A nanobody against a bacterial MoaD/ThiS family protein

The surface this nanobody covered was a patch of largely hydrophobic strands and loops, with arginines at one edge and a glycine-rich tail at another. It belonged to our target, a bacterial protein of the MoaD/ThiS family.

The target had this sequence: MTGVKIKVKFFAYFREVFGAREKELVVEKGATLAELFKKIIETPQQEKELLAGGQLKLQVVIMINGSVVPAEALESRRLEDHSVVAIFPMMGGG

The nanobody started as: QVQLQESGGGLVQAGGSLRLSCTTSGFISGMSLDSWFRQAPGEEREFVGAIDFAFGSADYADSVKGRFTISRDNAKNTFYLQMNSLKTEDTAVYYCARIYRDSSLHLQAVWGQGTQVTVSS

Co-folded model of the target and the binder:
Amino acid sequence: MTGVKIKVKFFAYFREVFGAREKELVVEKGATLAELFKKIIETPQQEKELLAGGQLKLQVVIMINGSVVPAEALESRRLEDHSVVAIFPMMGGG
Amino acid sequence: QVQLQESGGGLVQAGGSLRLSCTTSGFISGMSLDSWFRQAPGEEREFVGAIDFAFGSADYADSVKGRFTISRDNAKNTFYLQMNSLKTEDTAVYYCARIYRDSSLHLQAVWGQGTQVTVSS
Repeated sequence: MTGVKIKVKFFAYFREVFGAREKELVVEKGATLAELFKKIIETPQQEKELLAGGQLKLQVVIMINGSVVPAEALESRRLEDHSVVAIFPMMGGG
Repeated sequence: QVQLQESGGGLVQAGGSLRLSCTTSGFISGMSLDSWFRQAPGEEREFVGAIDFAFGSADYADSVKGRFTISRDNAKNTFYLQMNSLKTEDTAVYYCARIYRDSSLHLQAVWGQGTQVTVSS
């Protein structure tokens, strides 16, 4: 088996941006979080809501299996079979 | 620095209600997300819901949507998890967390100690 099954869950306004509450997809074994994003991003608007200059936007929070993933890990964090990736917005406040 | 303390856990019968509190101390300006997680024995920690600090809007895991509500009282530095229509599968240790970016824009997560919720049939 060369692929792994990933469930991506979208929260808050990301549900509207991606048109779904969740998506299930297969990625290659050893795929990074960045490679997952390339597969789920289908429009320039979706890309613009997640990325700025190829980096995760500051208001985007990623959790994998209930653990928060730092933005720096986008290219290095590898996905395991049956991982749940949750995508949330975090808005500024004071 | 930032500290979180849960309270309100306990034993409740299925169909009942319970309200958890998370009292926060310390700082903050900037982006933050106040959240609830839970972990049952032998399982990975599961996201329950979160409330956005700026707009006060909340979102939930599908397993609890419609039964659980998150709210916040800024005057008391406290946010809550109201749990209604409880089921035995809601039995877990519940944790509150604050997810925020520090002054260097690094993502930080601060966790409470956890409070046990046991739902009996």

Every structure here came from computation, and every change in binding was predicted rather than measured. I will number residues sequentially along each chain, without an antibody numbering scheme.

At the start, the binder's loops CDR1 and CDR2 met the target's tail, from M90 to G93, while CDR3 lay against target L58, V68 and M90. The framework took part too, with binder F37 and F47 both resting on target M63. Each trial was made on the working design, meaning the best so far, and compared with it. Edits were carried forward only when they improved on it.

The first trial paired G30R in CDR1 with S104R in CDR3. Binder G30 had a backbone hydrogen bond to the backbone of target G93, and S104 had no lasting contact. When introduced into this binder, the pair improved predicted binding, and both edits entered the working design. R30 only grazed target G92, R104 found no steady partner, and the backbone of binder Y60 gained a hydrogen bond to target R15. These contacts did not clearly explain the gain, and neither edit could be credited alone.

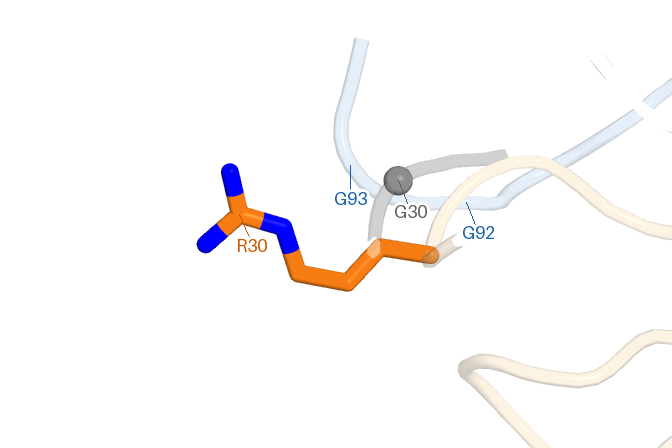
G30R is shown near target G92 and G93, with the old side chain gray, the new one orange and the target's residues blue. Only one of the repeated predictions is pictured each time, with dashes for its possible hydrogen bonds; the text counts only contacts that most of the models share.

Next came D52S in CDR2, where the aspartate lay against target M91 and hydrogen-bonded to its backbone. Once D52S was in the sequence, computed affinity was about the same, so the working design kept D52. Serine still touched M91 but made no hydrogen bond, which suggested that this bond added little in that setting.

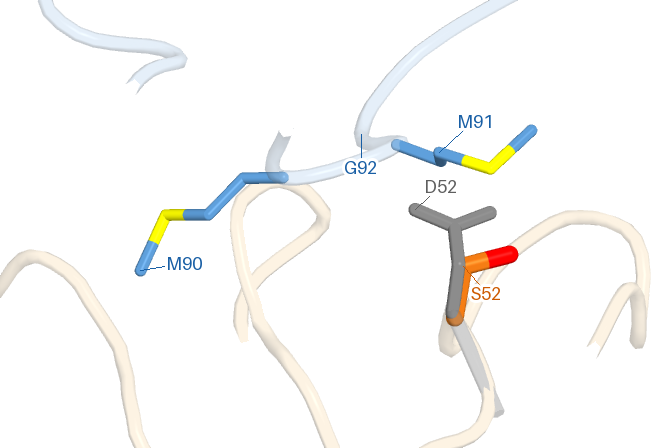
D52S is shown with target M90, M91 and G92.

Further along CDR2, F55S replaced a phenylalanine that also leaned on target M91. The predicted call on this edit was greatly enhanced binding, and it joined the working design. S55 had no steady contact with the target, so a new interaction there could not account for the result. Perhaps removing the ring let the loop and the target's tail settle together more easily. A residue can touch the target without helping.

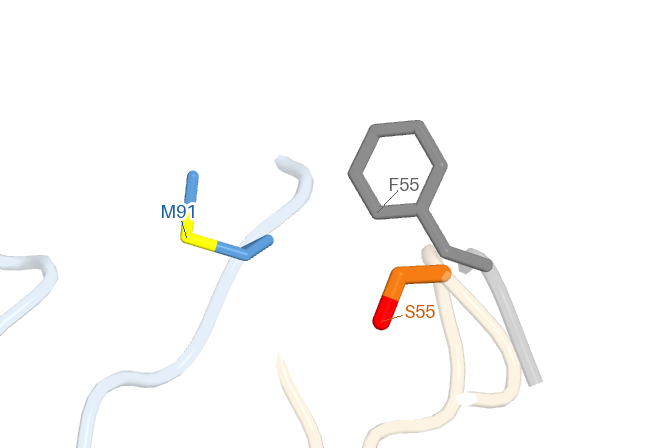
F55S is shown beside target M91.

The following trial combined L33Y and L107I. In the working design, L33 of CDR1 nestled against target V61, F88 and M90, and L107 of CDR3 rested on target V68. Introduced together, these edits severely impaired predicted binding and were dropped. The binder could not be placed on the target with confidence, leaving no new contacts to interpret. Tyrosine may have been too bulky for the leucine's site, but the isoleucine could also have contributed.

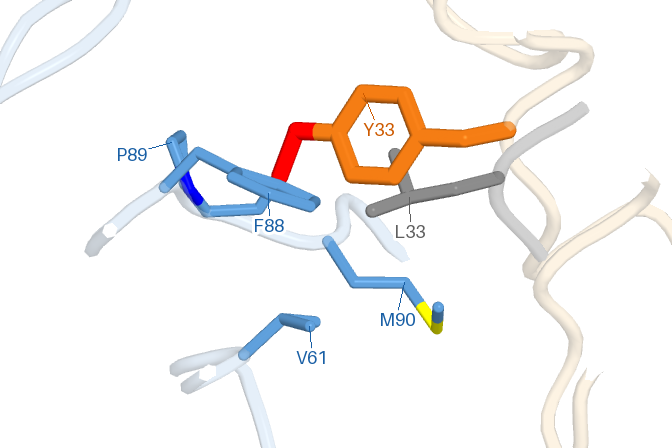
L33Y is shown with target V61, F88, P89 and M90.

L33Y was then paired with M31Y. Binder M31 reached target L58, Q59, M90 and G92, while L33 occupied the site I just described. With both tyrosines in the sequence, modelled affinity was far lower, and neither was kept. Y31 touched only target G92 and G93, and Y33 only F88. Binder R45 and D52 lost their hydrogen bonds to the target backbone, and F47 left target M63. The rings probably fitted this surface less well than the aliphatic chains, though their separate effects were unknown.

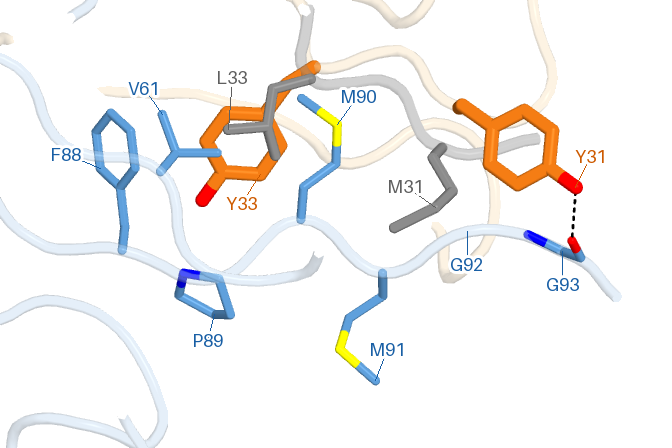
M31Y and L33Y are shown with target V61 and the stretch from F88 to G93.

Y100F removed the hydroxyl from a CDR3 tyrosine that just brushed target M90. Here the predicted call was essentially no change in binding, and Y100 stayed. Phenylalanine brushed M90 in the same way, so the hydroxyl seemed to matter little to the interface.

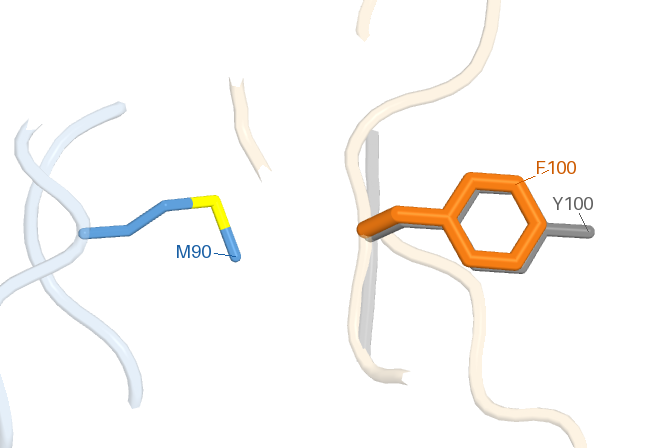
Y100F is shown near target M90.

Back in CDR2, the next edit was D59L. The aspartate sat against target F11, A12 and F88, with a hydrogen bond to the A12 backbone and a salt bridge to R15. Placed in this binder, D59L impaired computed binding and was set aside. Leucine retained target F11 and F88 but lost A12 and R15. Elsewhere, binder L33, R45 and F47 lost their contacts with target V61, G66 and M63, respectively. Hydrophobic packing alone apparently could not replace a polar attachment here.

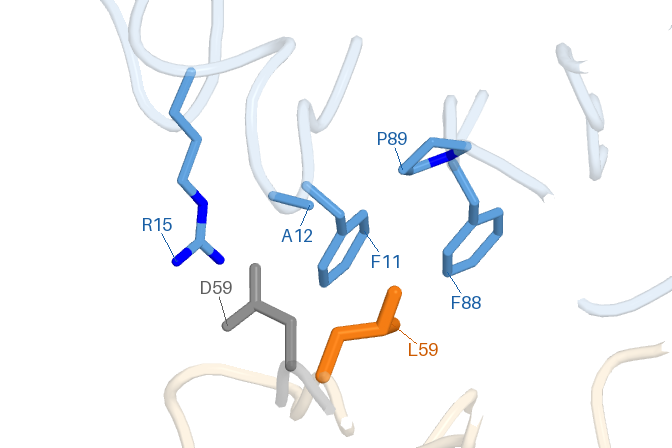
D59L is shown with target F11, A12, R15, F88 and P89.

R101F changed a CDR3 arginine that lay along target L58 and hydrogen-bonded to its backbone. Once phenylalanine was there, predicted affinity was much lower, and the working design retained R101. The ring contacted target L58 and M90, but it had no donor to offer a backbone carbonyl. The missing hydrogen bond was a likely cause, perhaps compounded by the ring's rigid bulk.

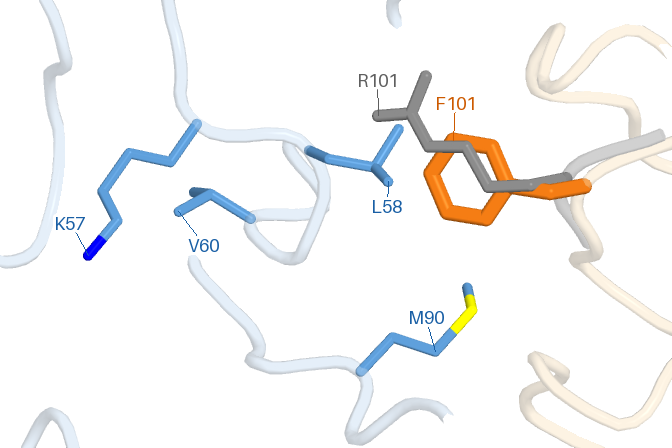
R101F is shown with target K57, L58, V60 and M90.

R30D and A109L came together. Binder R30 skimmed target M91, G92 and G93, and A109 in CDR3 touched target V68. For this pair, the prediction was reduced binding, so neither went forward. D30 and L109 kept those same partners, and binder R101 gained target M90. However, framework residues F37 and R45 lost target G66, and F47 lost M63. The larger leucine may have nudged the framework away, although the charge reversal could also have mattered.

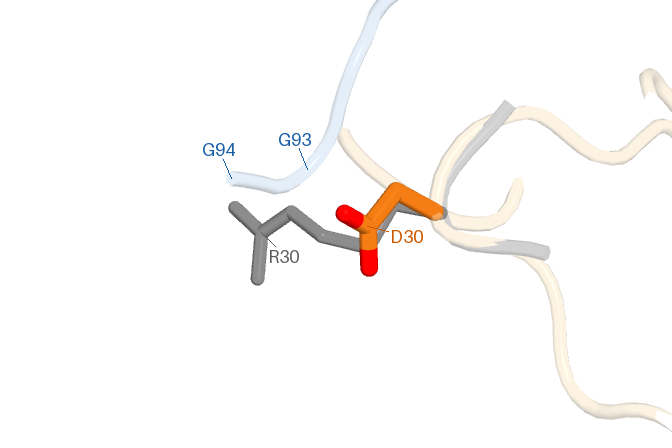
R30D is shown near target G93 and G94.

Then came D59M with R101M. The aspartate had its polar links to target A12 and R15 alongside its packing, and the arginine had its bond to the backbone of target L58. When introduced together, the methionines greatly impaired modelled binding and were discarded. M59 touched only target F88, and M101 rested on L58 without a hydrogen bond. Binder A54 gained target G92, but L33 lost V61 and F88. The result was consistent with a need for polar attachments, without showing how the cost was divided.

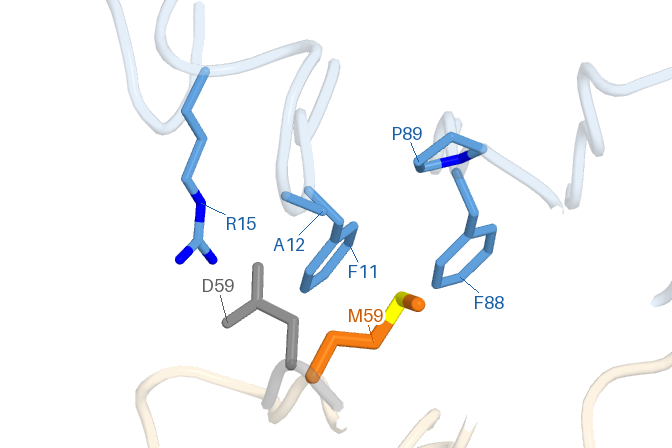
D59M is shown with target F11, A12, R15, F88 and P89.

Another trial joined R30A, at the light contact with the target's tail, to L107N, where leucine covered target V68. With these edits in the sequence, expected affinity was far lower, and the working design stood. A30 still skimmed the tail, while N107 made only glancing contact with target V60, V61, V68 and M90. Binder M31 also traded target L58 for M91. I would suspect the loss of hydrophobic cover on V68, though neither edit was tested alone.

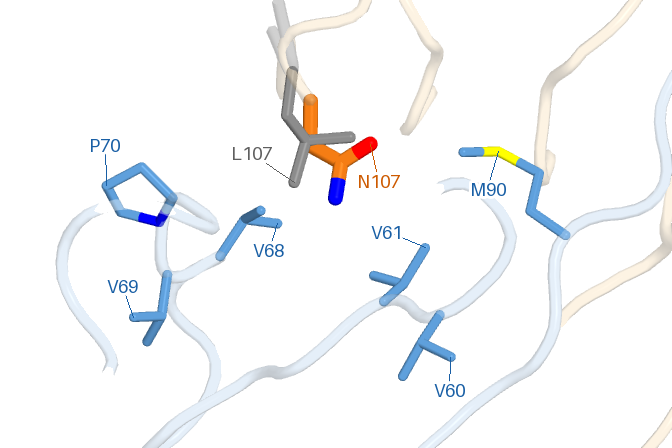
L107N is shown with target V60, V61, V68, V69, P70 and M90.

A50V and A54Q enlarged two CDR2 alanines, which touched target F88 and M91, respectively. The computed call was weaker binding, and both alanines remained. V50 still met target F88, whereas Q54 lay against G92. Binder L33 lost target F88, F47 lost M63, and D62 lost a salt bridge to R15. Extra bulk at either position may have disturbed the neighboring side chains.

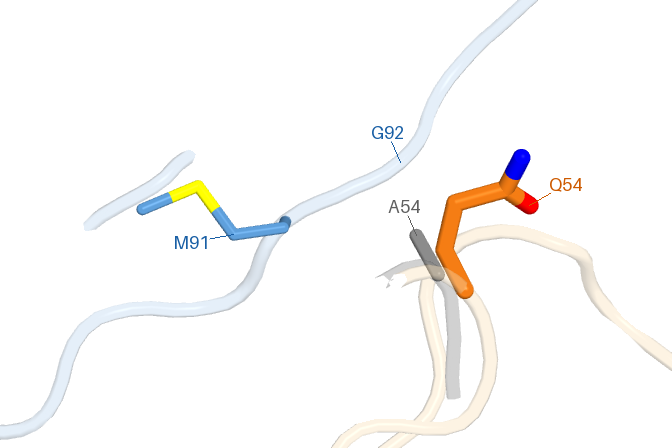
A54Q is shown beside target M91 and G92.

A50I was tried with I99M. Binder A50 faced target F88, and I99 in CDR3 lay against target V68 and M90. In this binder, the combination sharply impaired predicted binding and was not adopted. I50 kept target F88, while M99 kept V68 and exchanged M90 for M63. The hydrogen bonds from binder R45 and Y60 disappeared, as did the contact of F47 with target M63. Crowding at position 50 would fit both this result and the valine's, but each had a companion edit.

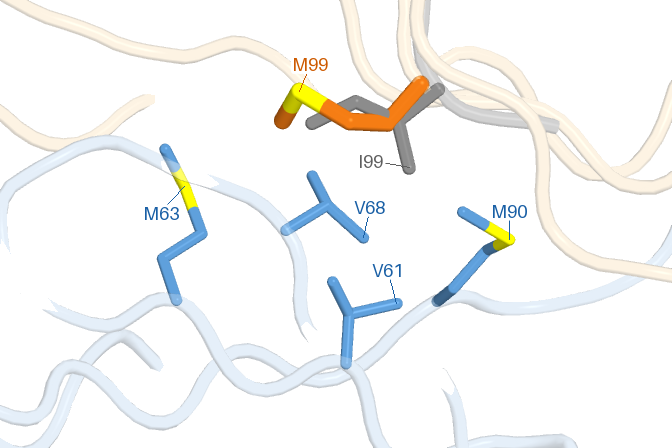
I99M is shown with target V61, M63, V68 and M90.

D59Y returned to the aspartate that engaged target F11, A12, R15 and F88. Once tyrosine was in the sequence, computed affinity was roughly unchanged, so D59 stayed. Y59 lost the salt bridge, but it spread over target F11, A12, F88 and P89 and hydrogen-bonded to the P89 backbone. Binder L33 and R45 lost contacts, much as they had with D59L. Negative charge therefore seemed dispensable. Unlike leucine and methionine, both aspartate and tyrosine reached A12 and bonded to the target backbone, which may explain the difference.

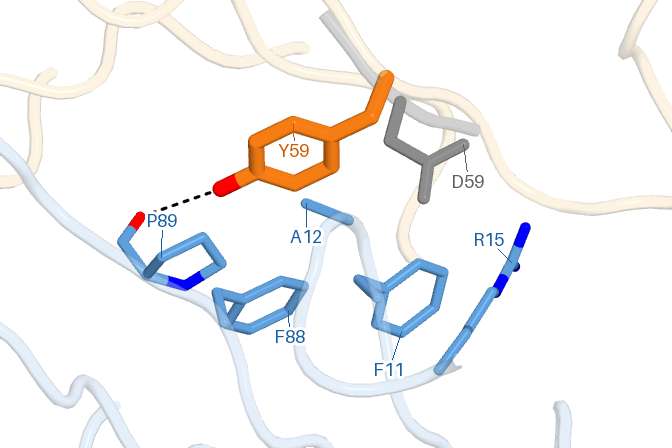
D59Y is shown with target F11, A12, R15, F88 and P89.

D52Y and R101L replaced side chains that touched target M91 and L58, respectively, each with a hydrogen bond to the backbone. The predicted call was greatly reduced binding, and both edits were left behind. Y52 lay along target M90, M91 and G92, and L101 touched L58, but neither bond survived. Binder M31 also slipped from target L58 and G92 onto M91. Since serine had been tolerated at 52, losing R101 was the likelier cause, though the tyrosine's size might have added to it.

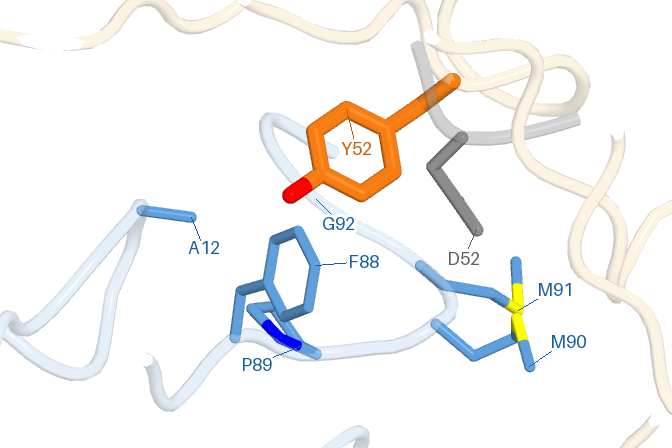
D52Y is shown with target A12 and the stretch from F88 to G92.

R101S put a short polar side chain in place of the arginine bonded to target L58. When introduced alone, it impaired predicted binding and was not retained. Serine only grazed target L58 and M90. Binder I99 gained target V61, but L107 lost V68 and D62 lost its salt bridge to R15. Serine was presumably too short to reach the L58 backbone. Like every other replacement at 101, it lacked that hydrogen bond.

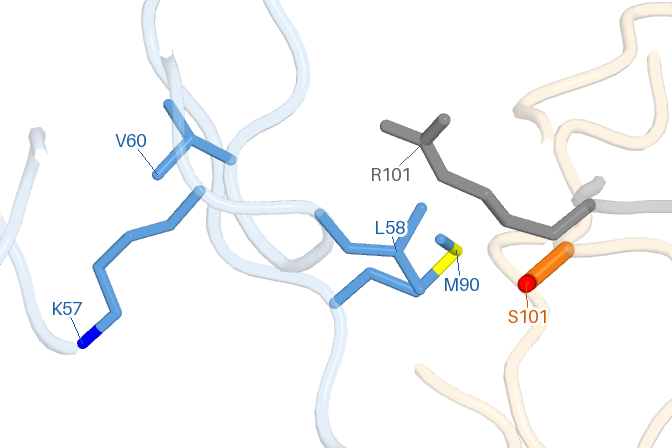
R101S is shown with target K57, L58, V60 and M90.

The best design overall carried G30R, F55S and S104R. Its predicted binding was far better than that of the start, and its interface was modelled with moderate confidence.

Its sequence was: QVQLQESGGGLVQAGGSLRLSCTTSGFISRMSLDSWFRQAPGEEREFVGAIDFASGSADYADSVKGRFTISRDNAKNTFYLQMNSLKTEDTAVYYCARIYRDSRLHLQAVWGQGTQVTVSS

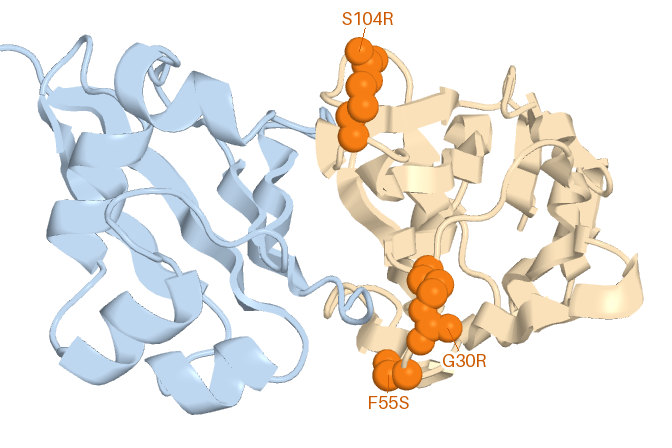
The whole final complex is shown with the target pale blue, the binder pale orange and the side chains that differ from the start as orange spheres.

So what did this target want from a binder? The predictions favored close hydrophobic cover. Binder M31 and L33 gathered around target M90, framework F37 and F47 covered M63, and I99, L107 and A109 surrounded V68. Small alanines at binder positions 50 and 54 suited target F88 and M91. They also favored polar attachments to the target backbone. The clearest was binder R101 to target L58, and position 59 fared best with a side chain that both packed and hydrogen-bonded, whether aspartate or tyrosine. At position 55, near the target's tail, serine was strongly preferred to phenylalanine. The arginines at 30 and 104 helped as a pair, while serine at 52 and phenylalanine at 100 made little difference.

The predictions argued most directly against replacing binder R101, putting leucine at 59 or keeping phenylalanine at 55. With less certainty, because those edits came in pairs, they discouraged tyrosine at 31 and 33, extra bulk at 50, 54 and 109, methionine at 99 and a polar side chain at 107.